# Editing an antibody against a helix-turn-helix domain

The binder covers a surface of helices, short strands and loops, where arginines sit among small polar side chains. The target is a helix-turn-helix domain protein from Planctomycetota, and the binder is an antibody Fv.

Target sequence: MPKLSQYLTIKEAAEYLGVSQNTLRNWGRDQKIPMHRNPINGYRLFRKSDLDEILNATGQPVTAKYGTKPR

Starting design: VH: EVQLQQSGVELVRAGSSVKMSCKASGYTFTDDSINWVKQRPGQGLEWIGYNYPGDGTATYNEKFKGKTTLTVDKSSNTAYMQLRSLTSEDSAVYFCARTSEDPAIDAMDYWGQGTTLTVSS VL: DIQMTQIPSSLSASLGDRVSISCRASQDIEGDVNWYQQKPDGTIKLLIYFNKFLLSGVPSRFSGSGSGTDYSLTISNLEQEDIATYFCQQDFTSALTFGGGTKLEIK

The two are predicted to dock like this:
């Protein structure tokens, strides 16, 4: 099981992604990114690896077709 | 502490518009959303939508999209709800309520006192 | 939209009683339920967030429980100040919805 140190709070995760907390919360509620709760204190948490997947997908070209020139 | 002070009782004629206010104090206004909630006499609660003052966006319950406009004024820490084309179905108490971005709570933790709107023929 | 069905719509109990109010969601909401109290003067307060966590200042006689689709608010040792209408609310989706409310009277 992942350790709590691998999770960010909603504020930390929003800063990490460069989006507002409102945007990130809605993404979680719309199931666009896994959103978790710390069972001890109720904090909303985001796994850093899931945030990294969003950043990685944003930095990659559209995968539907490779017929375009590099750039 | 955190307070949401709503504008006073409104008595207006059918077909007109009304704009009510919710002045926030005791916290950083741009950190948290302001929700609006409708309660008709003897009825439950109905979520209308919210503003997020941090980026100025509004989100609406689909039921209320043609009826309402939600805005904020960051300079006065005030949220506004305008209702248009008023009918008797709009007679209700309207609440504002903040959703804290406190990572633990993330719920409507502070509510205004409500604004009573009565729409007359 | 997720429907929240509250039962009962009203109830009458005695001081010192233990009562429970049921709230059923139309789908699994994974504990994303909040409970609100509306006093007779119309004022509304948050009691419980994320199913089980009491807001600071809420008496410990209030508790929340449940999972999946079935949730409840329990009030032990009823006091006169508990006369109110209670609402559950889900925030599992961005289309927030409330239960129909439960009016509690002390006889």

Every structure and outcome here comes from a computer prediction, with no experimental confirmation. Numbering is sequential along each chain. Binder residues are marked VH or VL, and unmarked residues belong to the target. Each trial is compared with the baseline, the best design so far.

## 1. VH 52 and 55

VH Tyr52 rests against Ser20 and Asn22, while VH Asp55 grazes Ser20 and Thr23. Does predicted binding get worse or better with VH Tyr52Arg and Asp55Ser?

Worse, most likely. The variant has no reliable placement, so its contacts are unknown. Adding positive charge and removing negative charge may suit this arginine-rich surface poorly.

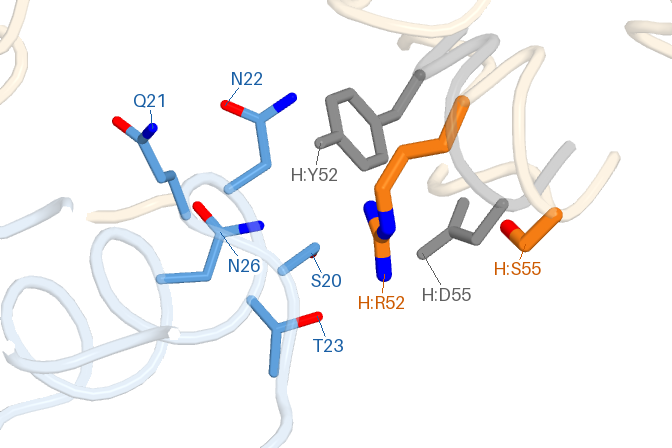
VH Tyr52Arg and Asp55Ser near Ser20, Asn22 and Thr23, with old side chains gray, new ones orange and target residues blue. Here and below, any dashes link polar atoms that lie close in one sampled model; only those that persist from model to model count as bonds in the text.

## 2. VH 55, VL 53 and 94

VH Asp55 skims Ser20 and Thr23, VL Phe53 covers the Ile40–Gly42 turn, and VL Ser94 hydrogen-bonds to Asp30. Do VH Asp55His, VL Phe53Thr and VL Ser94Tyr reduce predicted affinity?

Yes, it seems to decrease, and the docking is uncertain. Threonine may cover too little of the turn, or tyrosine may crowd Asp30.

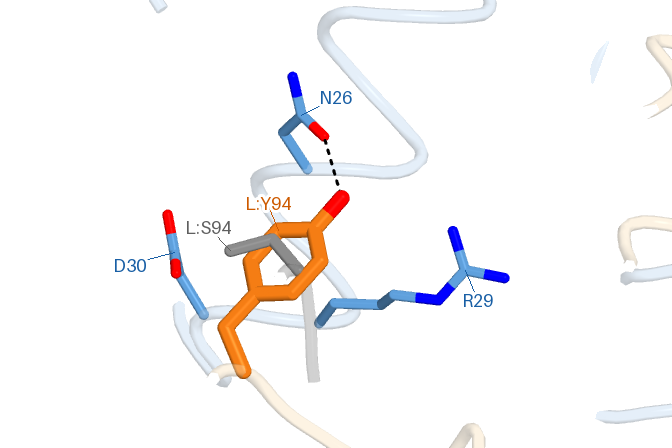
VL Ser94Tyr beside Asn26, Arg29 and Asp30.

## 3. VH 106, VL 50 and 53

VH Asp106 forms salt bridges with Arg25, Arg29 and Arg44. VL Phe50 meets Arg37 and Gly42, and VL Phe53 covers the turn. True or false: VH Asp106Ser with VL Phe50Tyr and Phe53Tyr would outperform the baseline in predicted binding.

False, they would roughly tie, so the baseline stays. VH Ser106 only rests against Arg44, and VL Tyr50 keeps Arg37. VL Tyr53 adds a hydrogen bond to the Pro39 backbone, and VH Asp31 pairs with Lys11. These gains may offset the lost salt bridges.

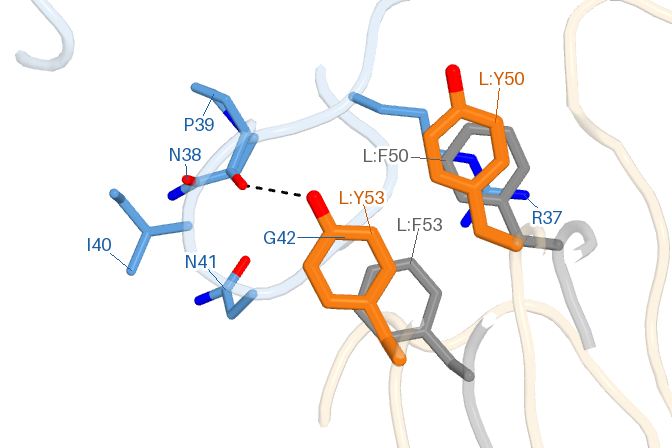
VL Phe53Tyr and Phe50Tyr along Arg37 to Gly42.

## 4. VH 57 and 106

VH Thr57 brushes Asn22, and VH Asp106 sits among the arginines. Can you tell whether predicted binding gets worse or better with VH Thr57Ile and Asp106Lys?

Worse, most likely, with no dependable pose. Repulsion between lysine and the arginines is a plausible cause, though the isoleucine may contribute.

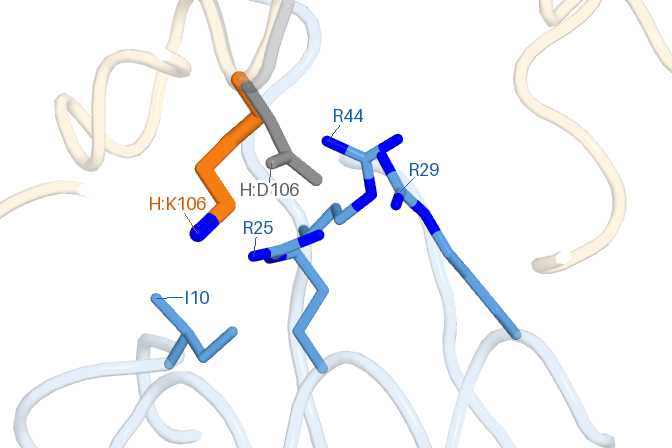
VH Asp106Lys with Arg25, Arg29 and Arg44.

## 5. VL 93 and 94

VL Thr93 lightly touches Arg29, and VL Ser94 bonds to Asp30. Do VL Thr93Trp and Ser94Gln reduce predicted affinity?

Yes, it appears to fall, and the complex is poorly defined. Both side chains grow, perhaps beyond the room available between CDR-L3 and the target helix.

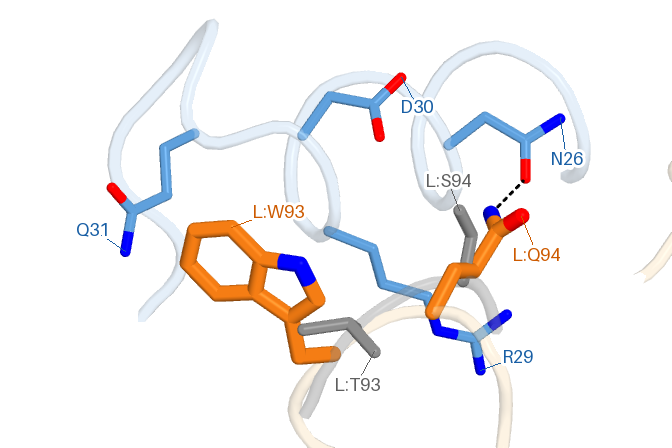
VL Ser94Gln and Thr93Trp near Asn26, Arg29, Asp30 and Gln31.

## 6. VH 50 and 55, VL 92

VH Tyr50 hydrogen-bonds to Asn22 and Asn26. VH Asp55 grazes Ser20 and Thr23, and VL Phe92 grazes Arg29 and Gln31. True or false: VH Tyr50Arg, VH Asp55Tyr and VL Phe92Trp together would beat the baseline in predicted binding.

False, they would underperform. No trustworthy pose emerges, but losing the tyrosine's hydrogen bonds while adding positive charge could be costly.

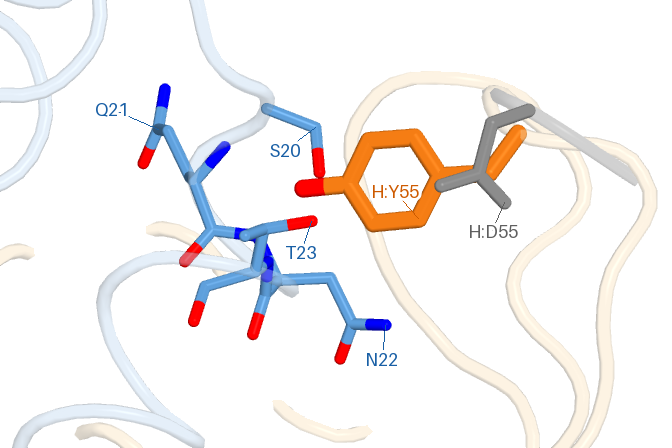
VH Asp55Tyr, laid onto the baseline's pose, near Ser20 to Thr23.

## 7. VH 52 and 104, VL 53

VH Tyr52 meets Ser20 and Asn22, VH Ala104 meets Tyr43, and VL Phe53 lies over the turn. Is binding expected to get worse or better with VH Tyr52His, VH Ala104Ile and VL Phe53Asn?

Worse, most likely, and the placement is unresolved. Smaller polar replacements may sacrifice aromatic packing, while branched isoleucine may crowd the tip of CDR-H3.

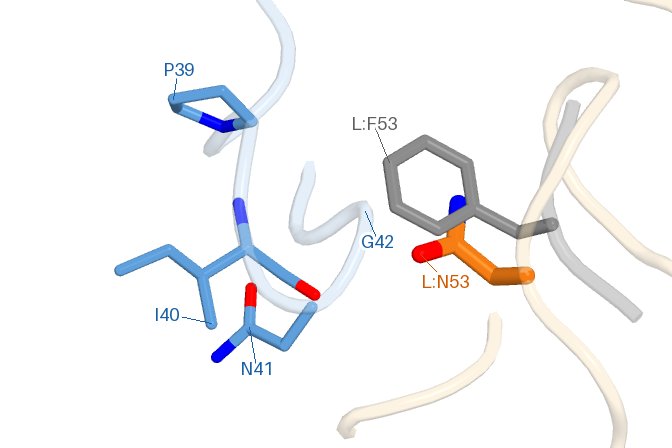
VL Phe53Asn beside Pro39, Ile40, Asn41 and Gly42.

## 8. VH 52, VL 91 and 94

VH Tyr52 contacts Ser20 and Asn22, VL Asp91 pairs with Arg29 and Arg44, and VL Ser94 bonds to Asp30. Do VH Tyr52Phe, VL Asp91Asn and VL Ser94Thr reduce predicted affinity?

No, it seems to increase, and this becomes the baseline. VH Phe52 lies against Gln21 and Asn22, VL Asn91 hydrogen-bonds to Arg29, and VL Thr94 skims Asn26 and Arg29. VH Ser33 gains a hydrogen bond to Arg25. The backbone bond to Arg44 moves from VH Pro103 to VH Ala104, and the VH Ile105 backbone bonds to Arg37. This reseating may outweigh the lost salt bridges, though no single edit can be credited.

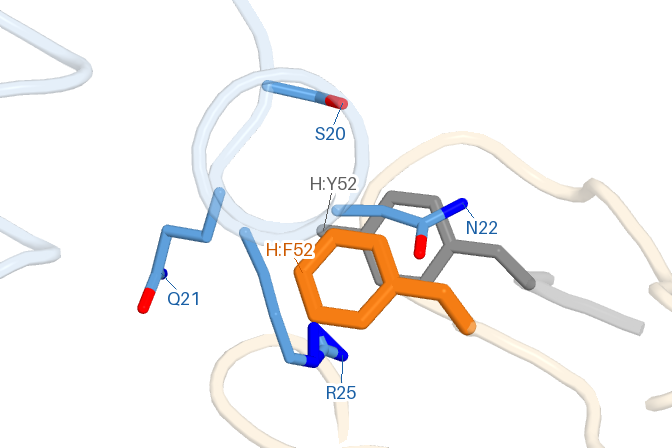
VH Tyr52Phe with Ser20, Gln21, Asn22 and Arg25.

## 9. VH 103, VL 30 and 49

VH Pro103 leans on Tyr43, and VL Glu30 has no steady contact. The framework residue VL Tyr49 touches Asn41 and Gly42 and bonds to the Asn41 backbone. True or false: VH Pro103Val with VL Glu30Asp and Tyr49Phe would outperform the baseline in predicted binding.

False, it would fall far short. VH Val103 still meets Tyr43, VL Asp30 stays unengaged, and VL Phe49 keeps only Gly42. These modest changes hardly explain so large a drop. Proline may help hold CDR-H3 in shape.

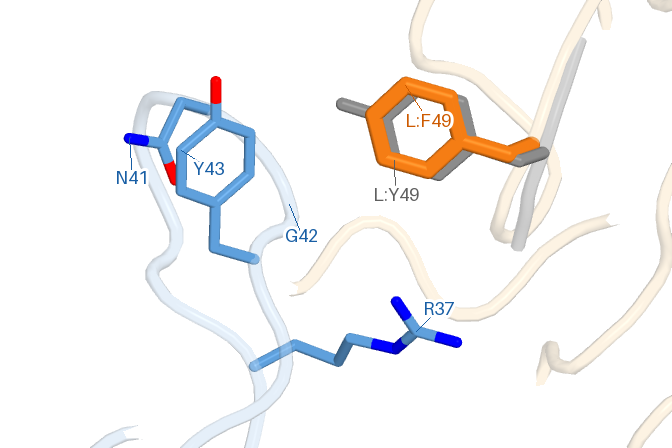
VL Tyr49Phe near Asn41, Gly42 and Tyr43.

## 10. VH 57 and VL 53

VH Thr57 now hydrogen-bonds to Asn22, and VL Phe53 spans Pro39 to Gly42. Does predicted binding get worse or better with VH Thr57Glu and VL Phe53Tyr?

Much worse, most likely, with no credible docking. The same tyrosine appears in trial 3's tie, so glutamate's length is one suspect, although the baseline has since changed.

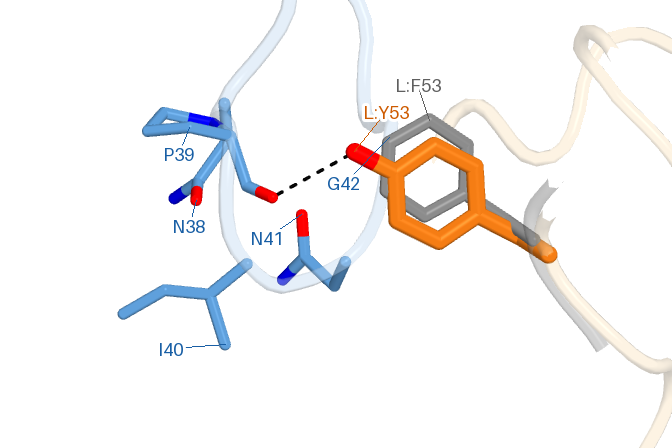
VL Phe53Tyr along Asn38 to Gly42.

## 11. VL 49 and 50

VL Tyr49 holds Asn41 and Gly42, while VL Phe50 lies against Arg37. Do VL Tyr49Leu and Phe50Ile reduce predicted affinity?

Yes, it seems to drop sharply, and no pose is convincing. Flat rings can lie along backbone and arginine side chains, which branched aliphatic groups may do less well.

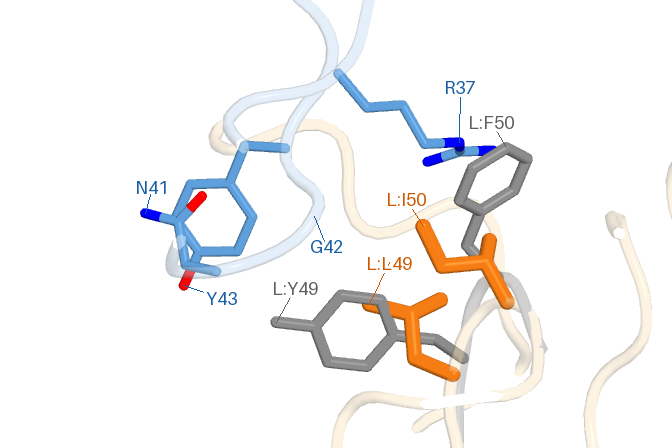
VL Tyr49Leu and Phe50Ile with Arg37, Asn41 and Gly42.

## 12. VL 32 and 91

VL Asp32 forms a salt bridge with Arg37, and VL Asn91 bonds to Arg29. True or false: VL Asp32Glu with Asn91Gly would outperform the baseline in predicted binding.

True, and both edits carry forward. VL Glu32 reaches Arg44 as well as Arg37, while VL Gly91 holds Arg29 through its backbone. The longer acid probably bridges the arginines better, and glycine may give it room.

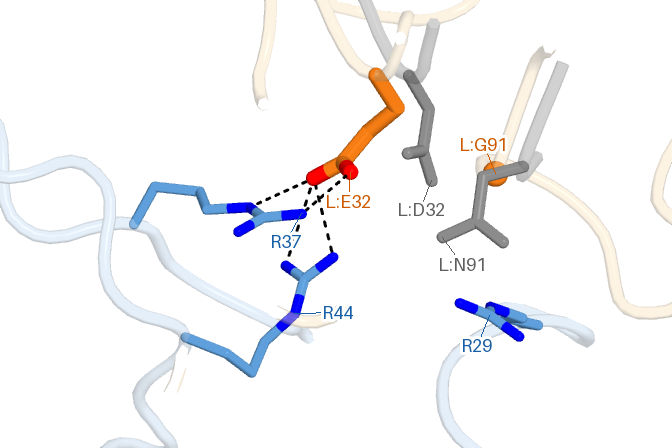
VL Asp32Glu and Asn91Gly with Arg29, Arg37 and Arg44.

## 13. VH 57 and 104, VL 92

VH Thr57 bonds to Asn22, and VL Phe92 rests on Gln31. VH Ala104 touches Tyr43 and Arg44, bonding to the latter's backbone. Is binding expected to get worse or better with VH Thr57His, VH Ala104Leu and VL Phe92Trp?

Worse, most likely. VH Leu104 keeps its hold on Arg44 but trades Tyr43 for Ile10. VH His57 only grazes Asn22, VL Trp92 only grazes Arg29 and Gln31, and VL Gly91 loses its bond to Arg29. The added bulk may displace the loops.

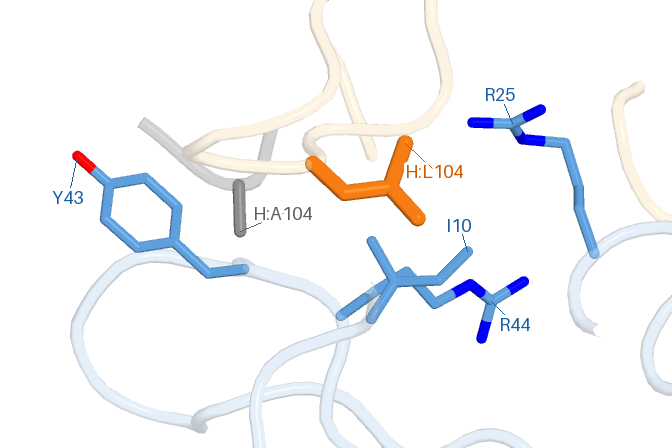
VH Ala104Leu near Ile10, Tyr43 and Arg44.

## 14. VH 55 and 106, VL 93

VH Asp55 brushes Ser20, VH Asp106 pairs with Arg29 and Arg44, and VL Thr93 skims Arg29. Do VH Asp55Tyr, VH Asp106Arg and VL Thr93Val reduce predicted affinity?

Yes, it appears to fall steeply, with no reliable placement. As in trial 4, a positive side chain at VH 106 probably repels the target's arginines.

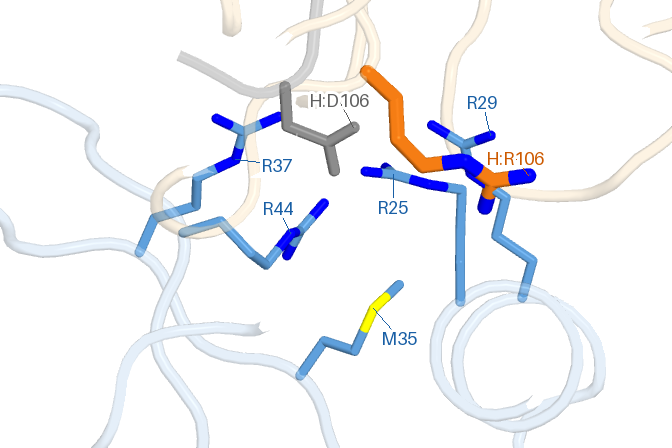
VH Asp106Arg, laid onto the baseline's pose, among Arg25, Arg29, Arg37 and Arg44.

## 15. VH 57, 101 and 107

VH Thr57 bonds to Asn22, and VH Ala107 has no steady contact. VH Glu101 touches Ile10, bonds to Gln21 and pairs with Arg25. True or false: VH Thr57Asp, Glu101Phe and Ala107Gly together would beat the baseline in predicted binding.

True, and this becomes the baseline. VH Phe101 nestles against Ile10, Gln21, Asn22 and Arg25. VH Asp57 only brushes Asn22, VH Gly107 remains unengaged, and VH Asp106 lets go of Arg29. The ring's broad packing may outweigh the lost polar contacts, though it is not tested alone.

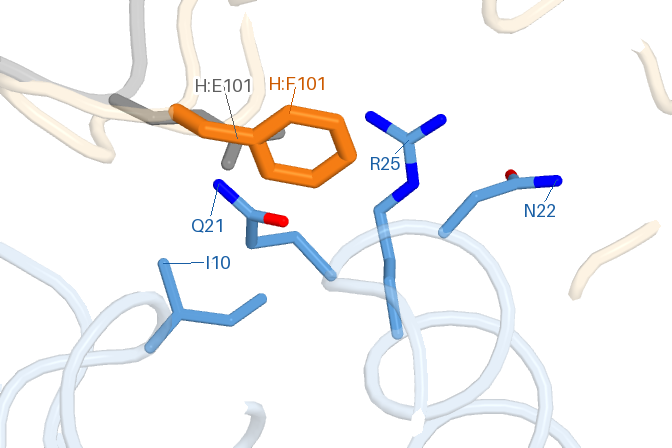
VH Glu101Phe with Ile10, Gln21, Asn22 and Arg25.

## 16. VL 49, 55 and 91

VL Tyr49 touches Gly42 and bonds to the Asn41 backbone, VL Leu55 has no steady contact, and the VL Gly91 backbone holds Arg29. Does predicted binding get worse or better with VL Tyr49Phe, Leu55Gln and Gly91Asn?

Most likely neither, so the baseline stays. VL Phe49 loses its hydrogen bond but touches Gly42 and Tyr43, VL Gln55 stays unengaged, and VL Asn91 adds a side-chain bond to Arg29. Gains and losses in VH may also balance. The tie suggests that the missing hydroxyl alone does not explain trial 9.

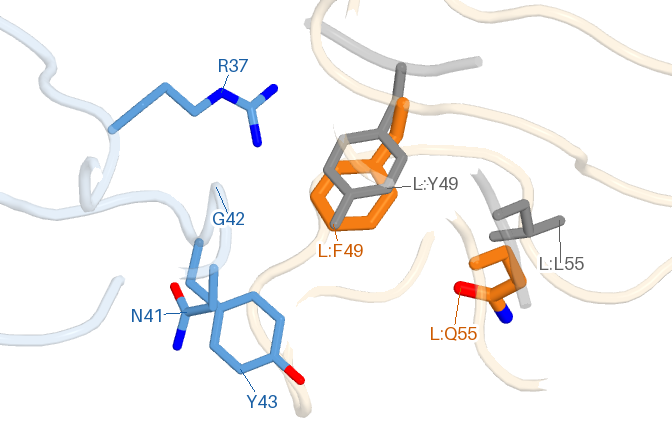
VL Tyr49Phe and Leu55Gln, shown with Arg37, Asn41, Gly42 and Tyr43.

## The resulting design and what the target wants

The best design comes from trial 15. It carries VH Tyr52Phe, Thr57Asp, Glu101Phe and Ala107Gly, with VL Asp32Glu, Asp91Gly and Ser94Thr. It is predicted to bind far better than the start, with moderate confidence in the interface.

Final design: VH: EVQLQQSGVELVRAGSSVKMSCKASGYTFTDDSINWVKQRPGQGLEWIGYNFPGDGDATYNEKFKGKTTLTVDKSSNTAYMQLRSLTSEDSAVYFCARTSFDPAIDGMDYWGQGTTLTVSS VL: DIQMTQIPSSLSASLGDRVSISCRASQDIEGEVNWYQQKPDGTIKLLIYFNKFLLSGVPSRFSGSGSGTDYSLTISNLEQEDIATYFCQQGFTTALTFGGGTKLEIK

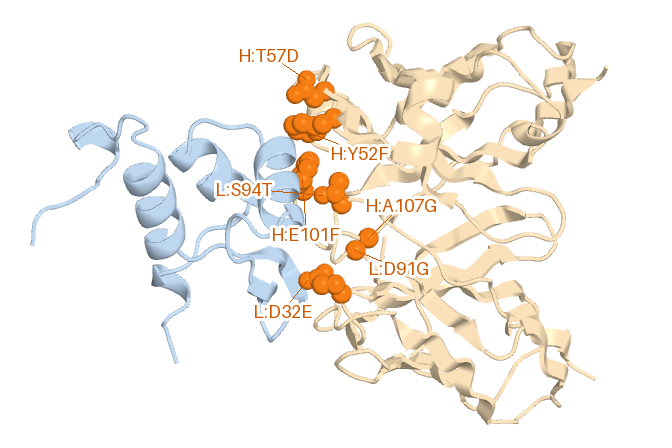
The whole final complex, with the target pale blue, the binder pale orange and side chains that differ from the start as orange spheres.

The predictions favor acids at VL 32 and VH 106 facing Arg37 and Arg44, although serine at VH 106 ties in one combination. They favor aromatic rings at VH 50, 52 and 101 against the helical patch around Asn22 and Arg25, and at VL 49, 50 and 53 along Arg37 to Gly42. The preferred CDR-H3 keeps VH Pro103 and a small VH Ala104, with backbone bonds to Arg37 and Arg44. In CDR-L3, glycine or asparagine at VL 91 holds Arg29, and a small hydroxyl side chain at VL 94 meets Asp30.

The predictions disfavor added positive charge, especially at VH 106. Variants that replace VH Asp55, remove the rings at VL 49, 50 or 53, or add much bulk at VH 57, VH 104 or VL 92–94 also fare worse. Every trial combines edits, so these preferences remain inferences.